# Designing a minibinder against thioredoxin

The target is thioredoxin from Pseudomonadota.

Target sequence: MSDLIKTITDASFEQDVINANKPVLVDFWAEWCGPCRALTPILEEVAATHGEQVTFAKINIDEHPQAPAKFGVMSIPTLILFKNGQVEAVKMGLLSKSQLSAFVESHV

Starting binder sequence: SEEELRLEREIDKFFEEMKVFIPEFEEFEKKKGVDPGSEEAIEMANRFYTAMYLTKMFMRLARKHLGNPRLLEKLKILEELLKYLEKHA

Computed backbone of the complex, before any changes:
């Protein structure tokens, strides 16, 4: 379960996301955020089918506030897809499995 | 400073948005039998926790400028807003 979703930090963000050799979908979340916690099993489901093409990652914005500030995250949960170290697409709010699959498929 | 003025404006914009959000949230809470998986419930949850995130974020930013009396006043308002949101979480 947790090995499908990579945990990243402000310190690891450059290496894990910017310098990644394939697209990285980053979930900006917090422990106290109900919709954020509900999104995690959905991310795991989609990662099970799309993990070869996209790295699925999450970053806790309470513990790691620099990355959300740098990328202008103004809502949670927020998903940002990074491709070649650049923001490719942004999706805000809790998504269904079909919505998340469609989001990933249309941008990778 | 220019940074402080931008932050003041962003916090004021957030306060105006919260004046709209809070009555809508309170009306939603009065409803009975709402399916927590419905689009309406999910949207309200997203808005609520985004409000909490933004409140905490603006508090963090305002605390960098405690010598600015307008940001200090807004910080007090943000602190009260956070208490409200935490009570309803």
């Amino acid at each position: 379960m947790s090995d499908l979703i990579k945990t990243i930090t402000d310190a690891s963000f450059e290496q894990d996301v910017i310098n990644a050799n394939k697209p990285v979908l980053v979930d900006f979340w917090a422990e106290w955020c109900g919709p954020c916690r509900a999104l995690t099993p959905i991310l795991e489901e989609v990662a099970a089918t799309h993990g070869e093409q996209v790295t699925f990652a999450k970053i806790n914005i309470d513990e790691h506030p620099q990355a959300p500030a740098k990328f202008g995250v103004m809502s949670i949960p927020t998903l940002i897809l990074f491709k070649n170290g650049q923001v490719e697409a942004v999706k805000m709010g809790l998504l269904s499995k079909s919505q998340l699959s469609a989001f990933v498929e249309s941008h990778v | 400073s220019e940074e402080e003025l931008r932050l003041e404006r962003e916090i004021d914009k957030f306060f105006e948005e919260m004046k709209v959000f809070i009555p809508e949230f309170e009306e939603f809470e009065k409803k009975k039998g709402v399916d927590p998986g419905s689009e309406e419930a999910i949207e309200m949850a997203n808005r609520f926790y985004t409000a909490m995130y933004l409140t905490k974020m603006f508090m963090r930013l305002a605390r960098k400028h405690l010598g600015n009396p307008r940001l200090l006043e807004k910080l007090k308002i943000l602190e009260e807003l956070l208490k409200y949101l935490e009570k309803h979480a």

All structures and effects on binding here are a prediction model's estimates, presumably reasonable but never measured.

## Design 1

What happens on changing the starting binder's threonine 50 to serine?

Result: The design ranks worse than the start, which remains the reference. Thr50, on the binder's second helix, rests against target Ser75 and hydrogen-bonds to the Ile76 backbone. Serine keeps the hydroxyl, so the missing methyl may matter, although the variant cannot be reliably placed.

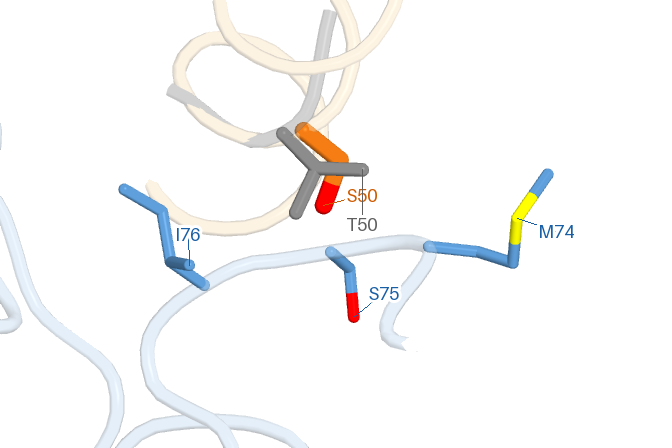
Threonine 50 (gray) to serine (orange), with target Met74, Ser75 and Ile76 in blue. These views use one predicted model apiece and draw its polar contacts as dashes; only those that persist from model to model count as bonds in the text.

## Design 2

What follows from changing binder tyrosine 53 to alanine?

Result: The substitution is expected to reduce affinity greatly. Tyr53 lies against target Ile61 and the loop from Val73 to Ile76, hydrogen-bonding to the Val73 backbone. Alanine has neither ring nor hydroxyl, which probably explains why no dependable binding mode emerges.

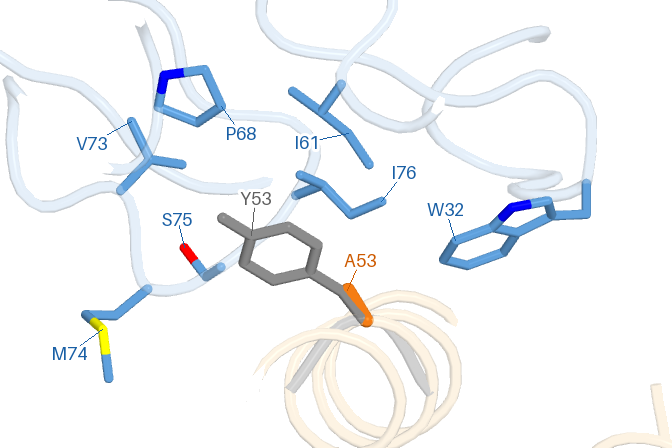
Tyrosine 53 to alanine, overlaid on the reference pose, with target Ile61 and Val73 to Ile76.

## Design 3

How does the binder fare with alanine 45 to valine and methionine 52 to tryptophan?

Result: The calculation strongly disfavors the pair. In the reference, Ala45 meets target Pro35 and Met52 meets target Trp32. Either larger side chain could crowd its partner, but the variant's placement is uncertain.

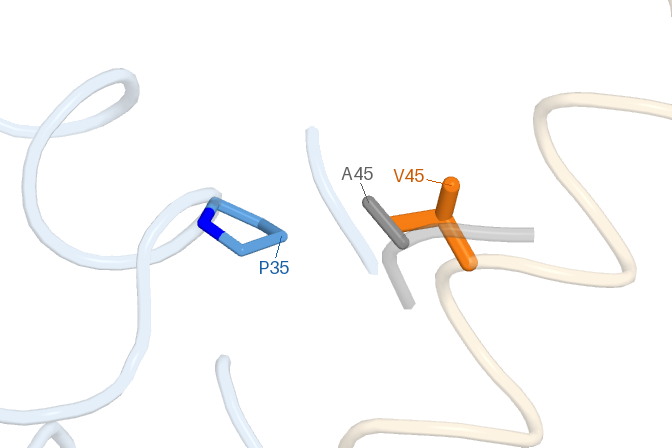
Alanine 45 to valine beside target Pro35.

## Design 4

What about binder tyrosine 49 to leucine with leucine 54 to phenylalanine?

Result: This design ranks far worse. Tyr49 covers target Trp32, Cys33 and Pro35, while Leu54 touches target Met74. No trustworthy pose shows whether losing one ring or adding the other is responsible.

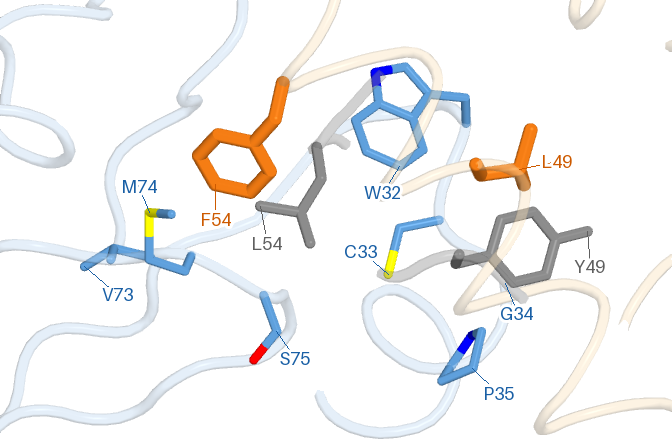
Tyrosine 49 to leucine and leucine 54 to phenylalanine, with target Trp32, Pro35 and Met74.

## Design 5

What is the effect of binder phenylalanine 58 to tyrosine?

Result: The design ranks better and becomes the reference. Phe58 has no consistent target contact, and Tyr58 only grazes target Met74, so the contacts do little to explain the gain.

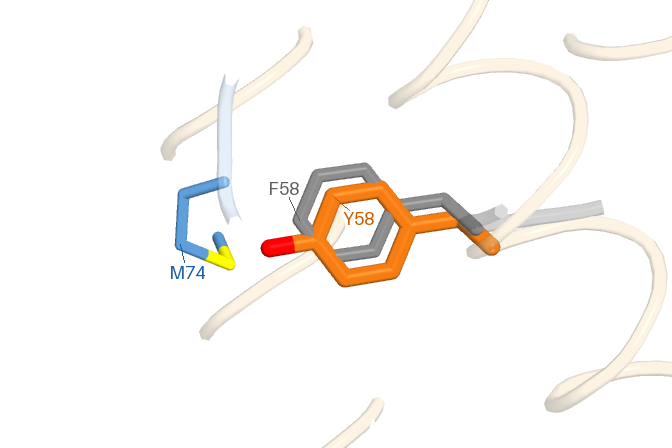
Phenylalanine 58 to tyrosine near target Met74.

## Design 6

With Tyr58 carried forward, how does binder threonine 50 to serine fare?

Result: It is again inferior by the score. Ser50 still touches target Ser75 but loses the hydrogen bond to the Ile76 backbone. Threonine's branched side chain may help orient its hydroxyl.

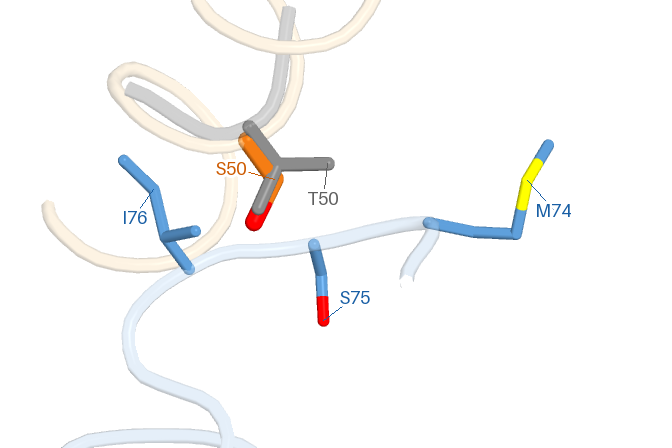
Threonine 50 to serine beside target Met74, Ser75 and Ile76.

## Design 7

What comes of binder alanine 45 to aspartate with leucine 54 to glutamine?

Result: The ranking is essentially unchanged, and the reference stays. Gln54 keeps leucine's contact with target Met74 and adds a hydrogen bond to its backbone. Possibly offsetting this, Asp45 only brushes target Pro35, binder Ile42 leaves target Leu94, and binder Thr50 loses its hydrogen bond.

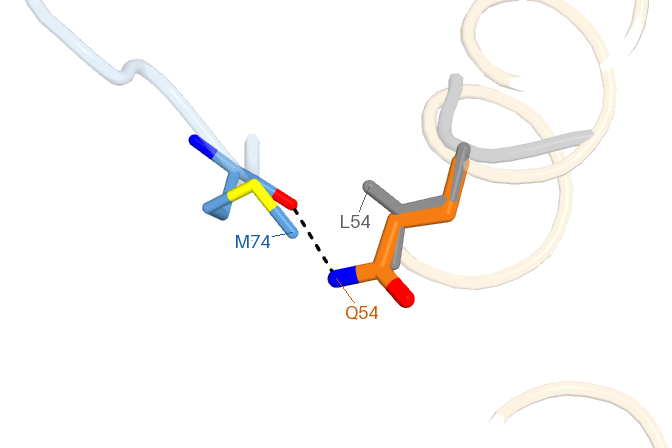
Leucine 54 to glutamine beside target Met74.

## Design 8

How does the binder respond to alanine 45 to leucine and tyrosine 53 to isoleucine?

Result: It is expected to be a much weaker binder. Leucine adds bulk where alanine meets target Pro35, and isoleucine cannot reproduce tyrosine's hydrogen bond to target Val73. Either could contribute, and the pose is unresolved.

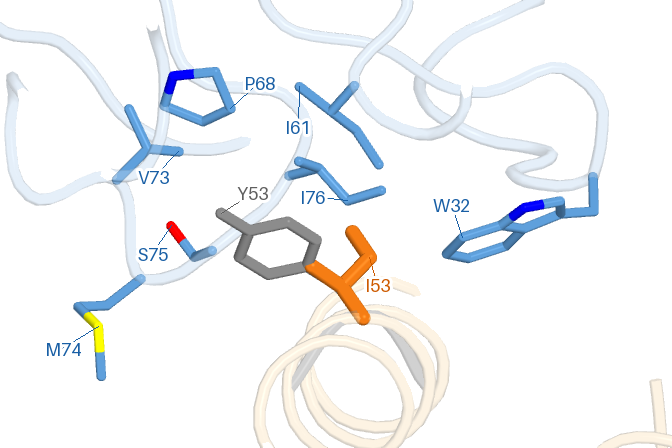
Tyrosine 53 to isoleucine, overlaid on the reference pose, with target Ile61, Val73 and Ile76.

## Design 9

And binder alanine 45 to isoleucine with tyrosine 53 to methionine?

Result: This pair ranks far worse. No reliable complex is predicted. Methionine is hydrophobic but may poorly replace a flat ring against target Ile61 and Ile76, while isoleucine may crowd target Pro35.

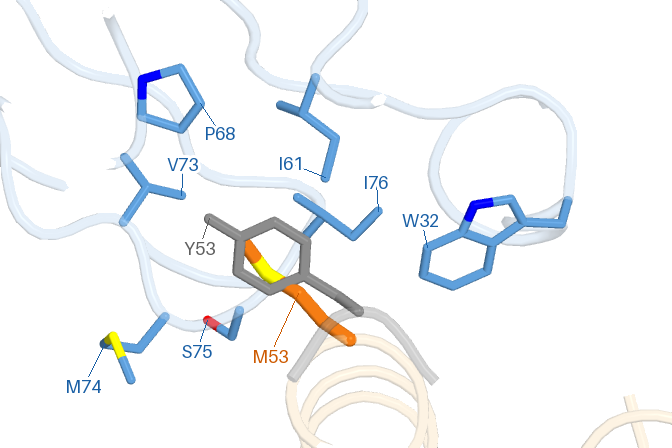
Tyrosine 53 to methionine with target Ile61, Val73 and Ile76.

## Design 10

What do binder asparagine 46 to tyrosine and lysine 56 to leucine do together?

Result: They are expected to reduce affinity sharply. In the reference, Asn46 contacts target Gly93 and Lys56 lies against target Trp32. The variant has no convincing pose, so the added ring and lost charge cannot be judged separately.

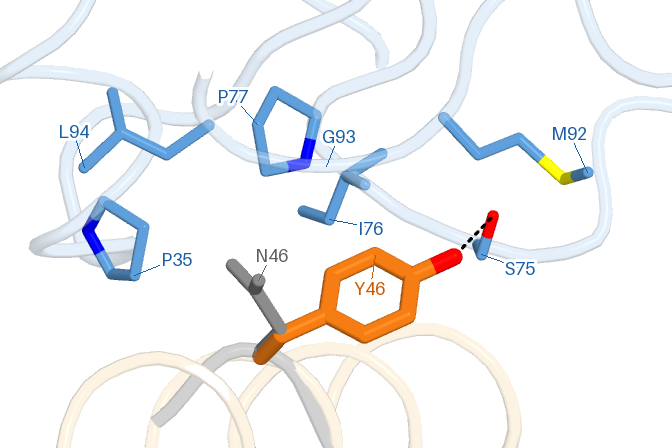
Asparagine 46 to tyrosine with target Ile76, Met92 and Gly93.

## Design 11

What does binder alanine 45 to aspartate do alone?

Result: The calculation disfavors it. Both side chains contact target Pro35, whose nonpolar ring may suit a charge poorly here. Since design 7 breaks even with this same substitution, Gln54 probably compensates there.

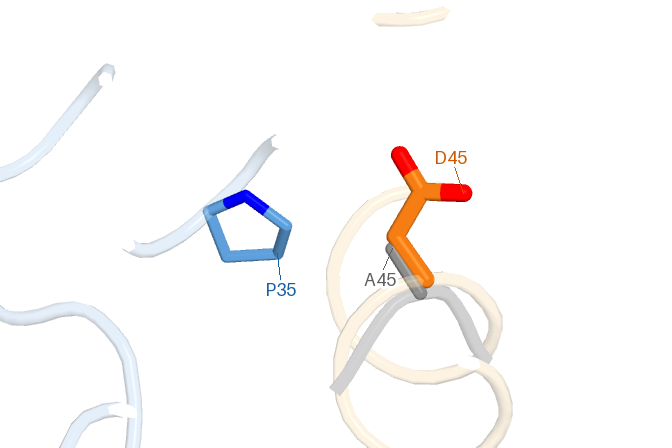
Alanine 45 to aspartate beside target Pro35.

## Design 12

How do binder tyrosine 53 to phenylalanine and leucine 54 to asparagine fare?

Result: The design is far inferior by the score. Phenylalanine lacks the hydroxyl that bonds to target Val73, and asparagine offers target Met74 less nonpolar surface. Both are plausible causes, with no dependable structure to decide between them.

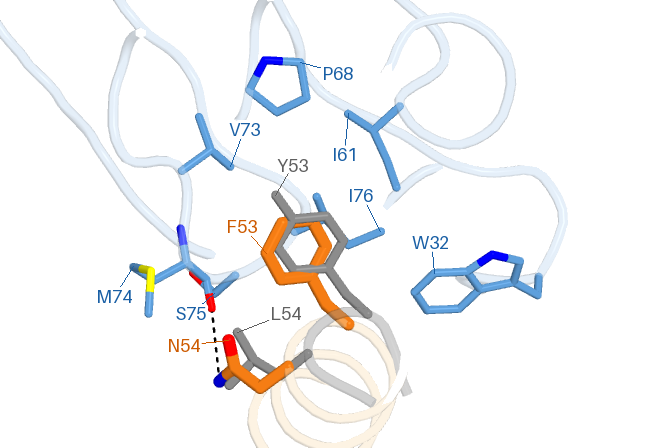
Tyrosine 53 to phenylalanine and leucine 54 to asparagine, with target Ile61, Val73 and Met74.

## Design 13

What about binder asparagine 46 to phenylalanine with leucine 54 to glutamine?

Result: The pair is expected to enhance affinity greatly, and both substitutions enter the reference. Phe46 keeps asparagine's contact with target Gly93 and also reaches Ser75, Ile76 and Met92. Gln54 lies against target Met74 and hydrogen-bonds to its backbone.

Broader packing and this bond together apparently outweigh the losses: binder Ile42 and Ala45 loosen from target Leu94 and Pro35, and binder Thr50 no longer bonds to target Ile76.

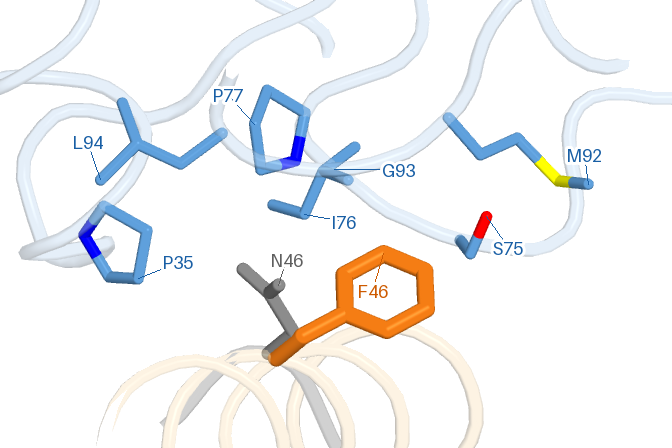
Asparagine 46 to phenylalanine with target Ser75, Ile76, Met92 and Gly93.

## Design 14

How does binder alanine 45 to aspartate behave in this new reference?

Result: It ranks about the same and is not kept. Ala45 now only skims target Pro35, whereas Asp45 makes fuller contact. The looser fit may leave room for aspartate that design 11 lacks.

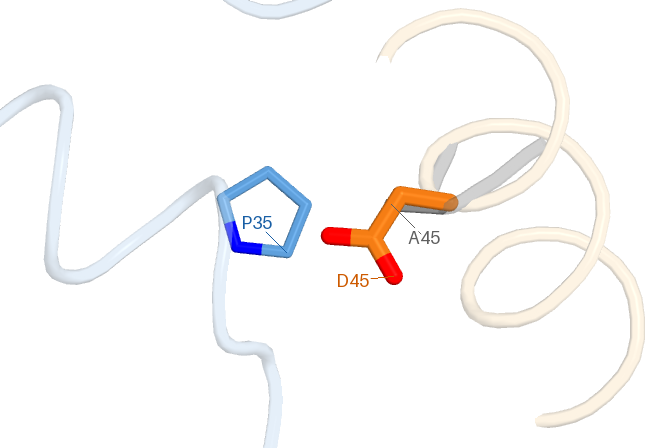
Alanine 45 to aspartate next to target Pro35.

## Design 15

What happens with binder tyrosine 49 to alanine and alanine 51 to lysine?

Result: The calculation favors this design, which becomes the reference. Ala49 keeps contact with target Cys33 but gives up Trp32 and Pro35. Binder position 51 has no persistent target contact before or after.

Elsewhere, binder Ala45 regains target Pro35, Phe46 reaches target Pro77, and Lys56 forms a salt bridge with target Asp62, though Gln54 loses its packing against target Met74. A smaller residue 49 may let the helix settle differently, but neither substitution is tested alone.

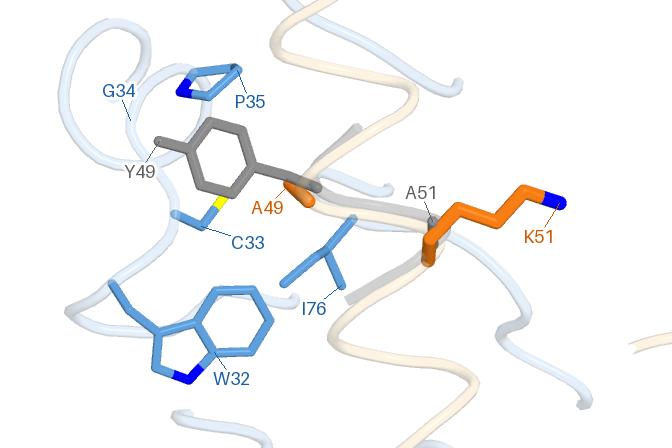
Tyrosine 49 to alanine and alanine 51 to lysine, with target Trp32, Cys33 and Pro35.

## Design 16

What follows from binder glutamine 54 to valine and arginine 60 to asparagine?

Result: A much weaker binder is expected. Valine loses glutamine's hydrogen bond to target Met74 and hardly reaches that residue. Arg60 offers target Asp62 a salt bridge and a backbone hydrogen bond and rests on Pro65, whereas the shorter, neutral Asn60 merely grazes that proline. The lost polar contacts probably explain the drop.

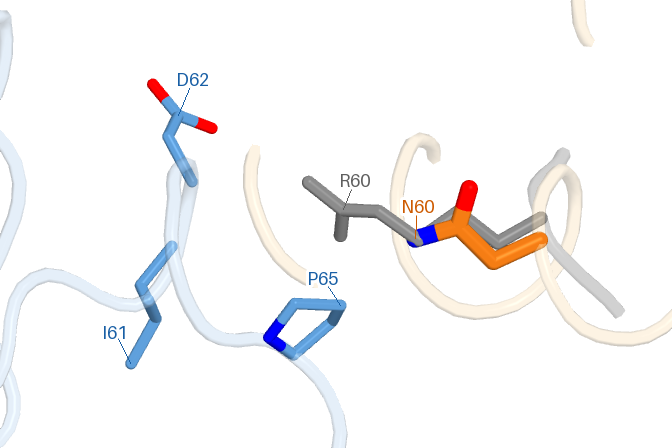
Arginine 60 to asparagine with target Ile61, Asp62 and Pro65.

## Design 17

How does the binder fare with phenylalanine 46 to glutamine and lysine 56 to glycine?

Result: It ranks far worse. Gln46 touches target Pro35 and Gly93 and hydrogen-bonds to the Leu94 backbone, but lacks the ring's broad packing. Gly56 abandons target Trp32 and Asp62, and glycine may also destabilize the helix. Binder Tyr53 additionally loses target Ser75, and Arg60 its bond to the target Asp62 backbone. Either substitution could drive the decline.

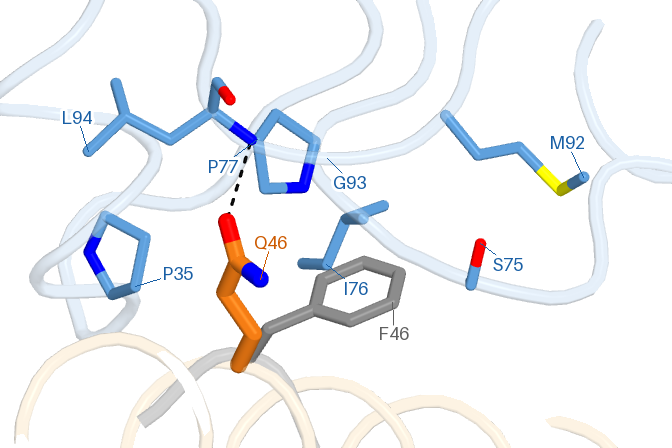
Phenylalanine 46 to glutamine with target Pro35, Ile76, Gly93 and Leu94.

## What the predictions favor

Design 15 is the best overall and ranks far better than the start. It carries asparagine 46 to phenylalanine, tyrosine 49 to alanine, alanine 51 to lysine, leucine 54 to glutamine and phenylalanine 58 to tyrosine.

Final binder sequence: SEEELRLEREIDKFFEEMKVFIPEFEEFEKKKGVDPGSEEAIEMAFRFATKMYQTKMYMRLARKHLGNPRLLEKLKILEELLKYLEKHA

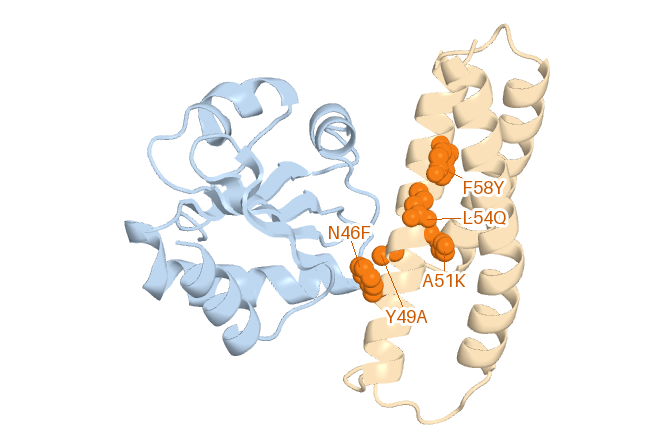
The final complex, with the target pale blue, the binder pale orange and substituted side chains as orange spheres.

The predictions favor a binder helix that presents two aromatic rings to the target's loops: Tyr53 against target Ile61 and Val73 to Ile76, and Phe46 against target Ser75 to Pro77, Met92 and Gly93. Long polar side chains complement them, with Gln54 bonding to the target Met74 backbone and positively charged Lys56 and Arg60 pairing with target Asp62.

Small alanines at binder positions 45 and 49 fit against target Pro35 and Cys33, and threonine is preferred to serine at 50. The binder's nonpolar Ile42, Met52 and Met57 cover target Leu94, Trp32 and Met74, respectively.

The predictions argue most directly against replacing binder Tyr53. They also disfavor designs with larger hydrophobic residues at 45 or shorter, uncharged ones at 56 and 60, although that evidence comes only from paired substitutions.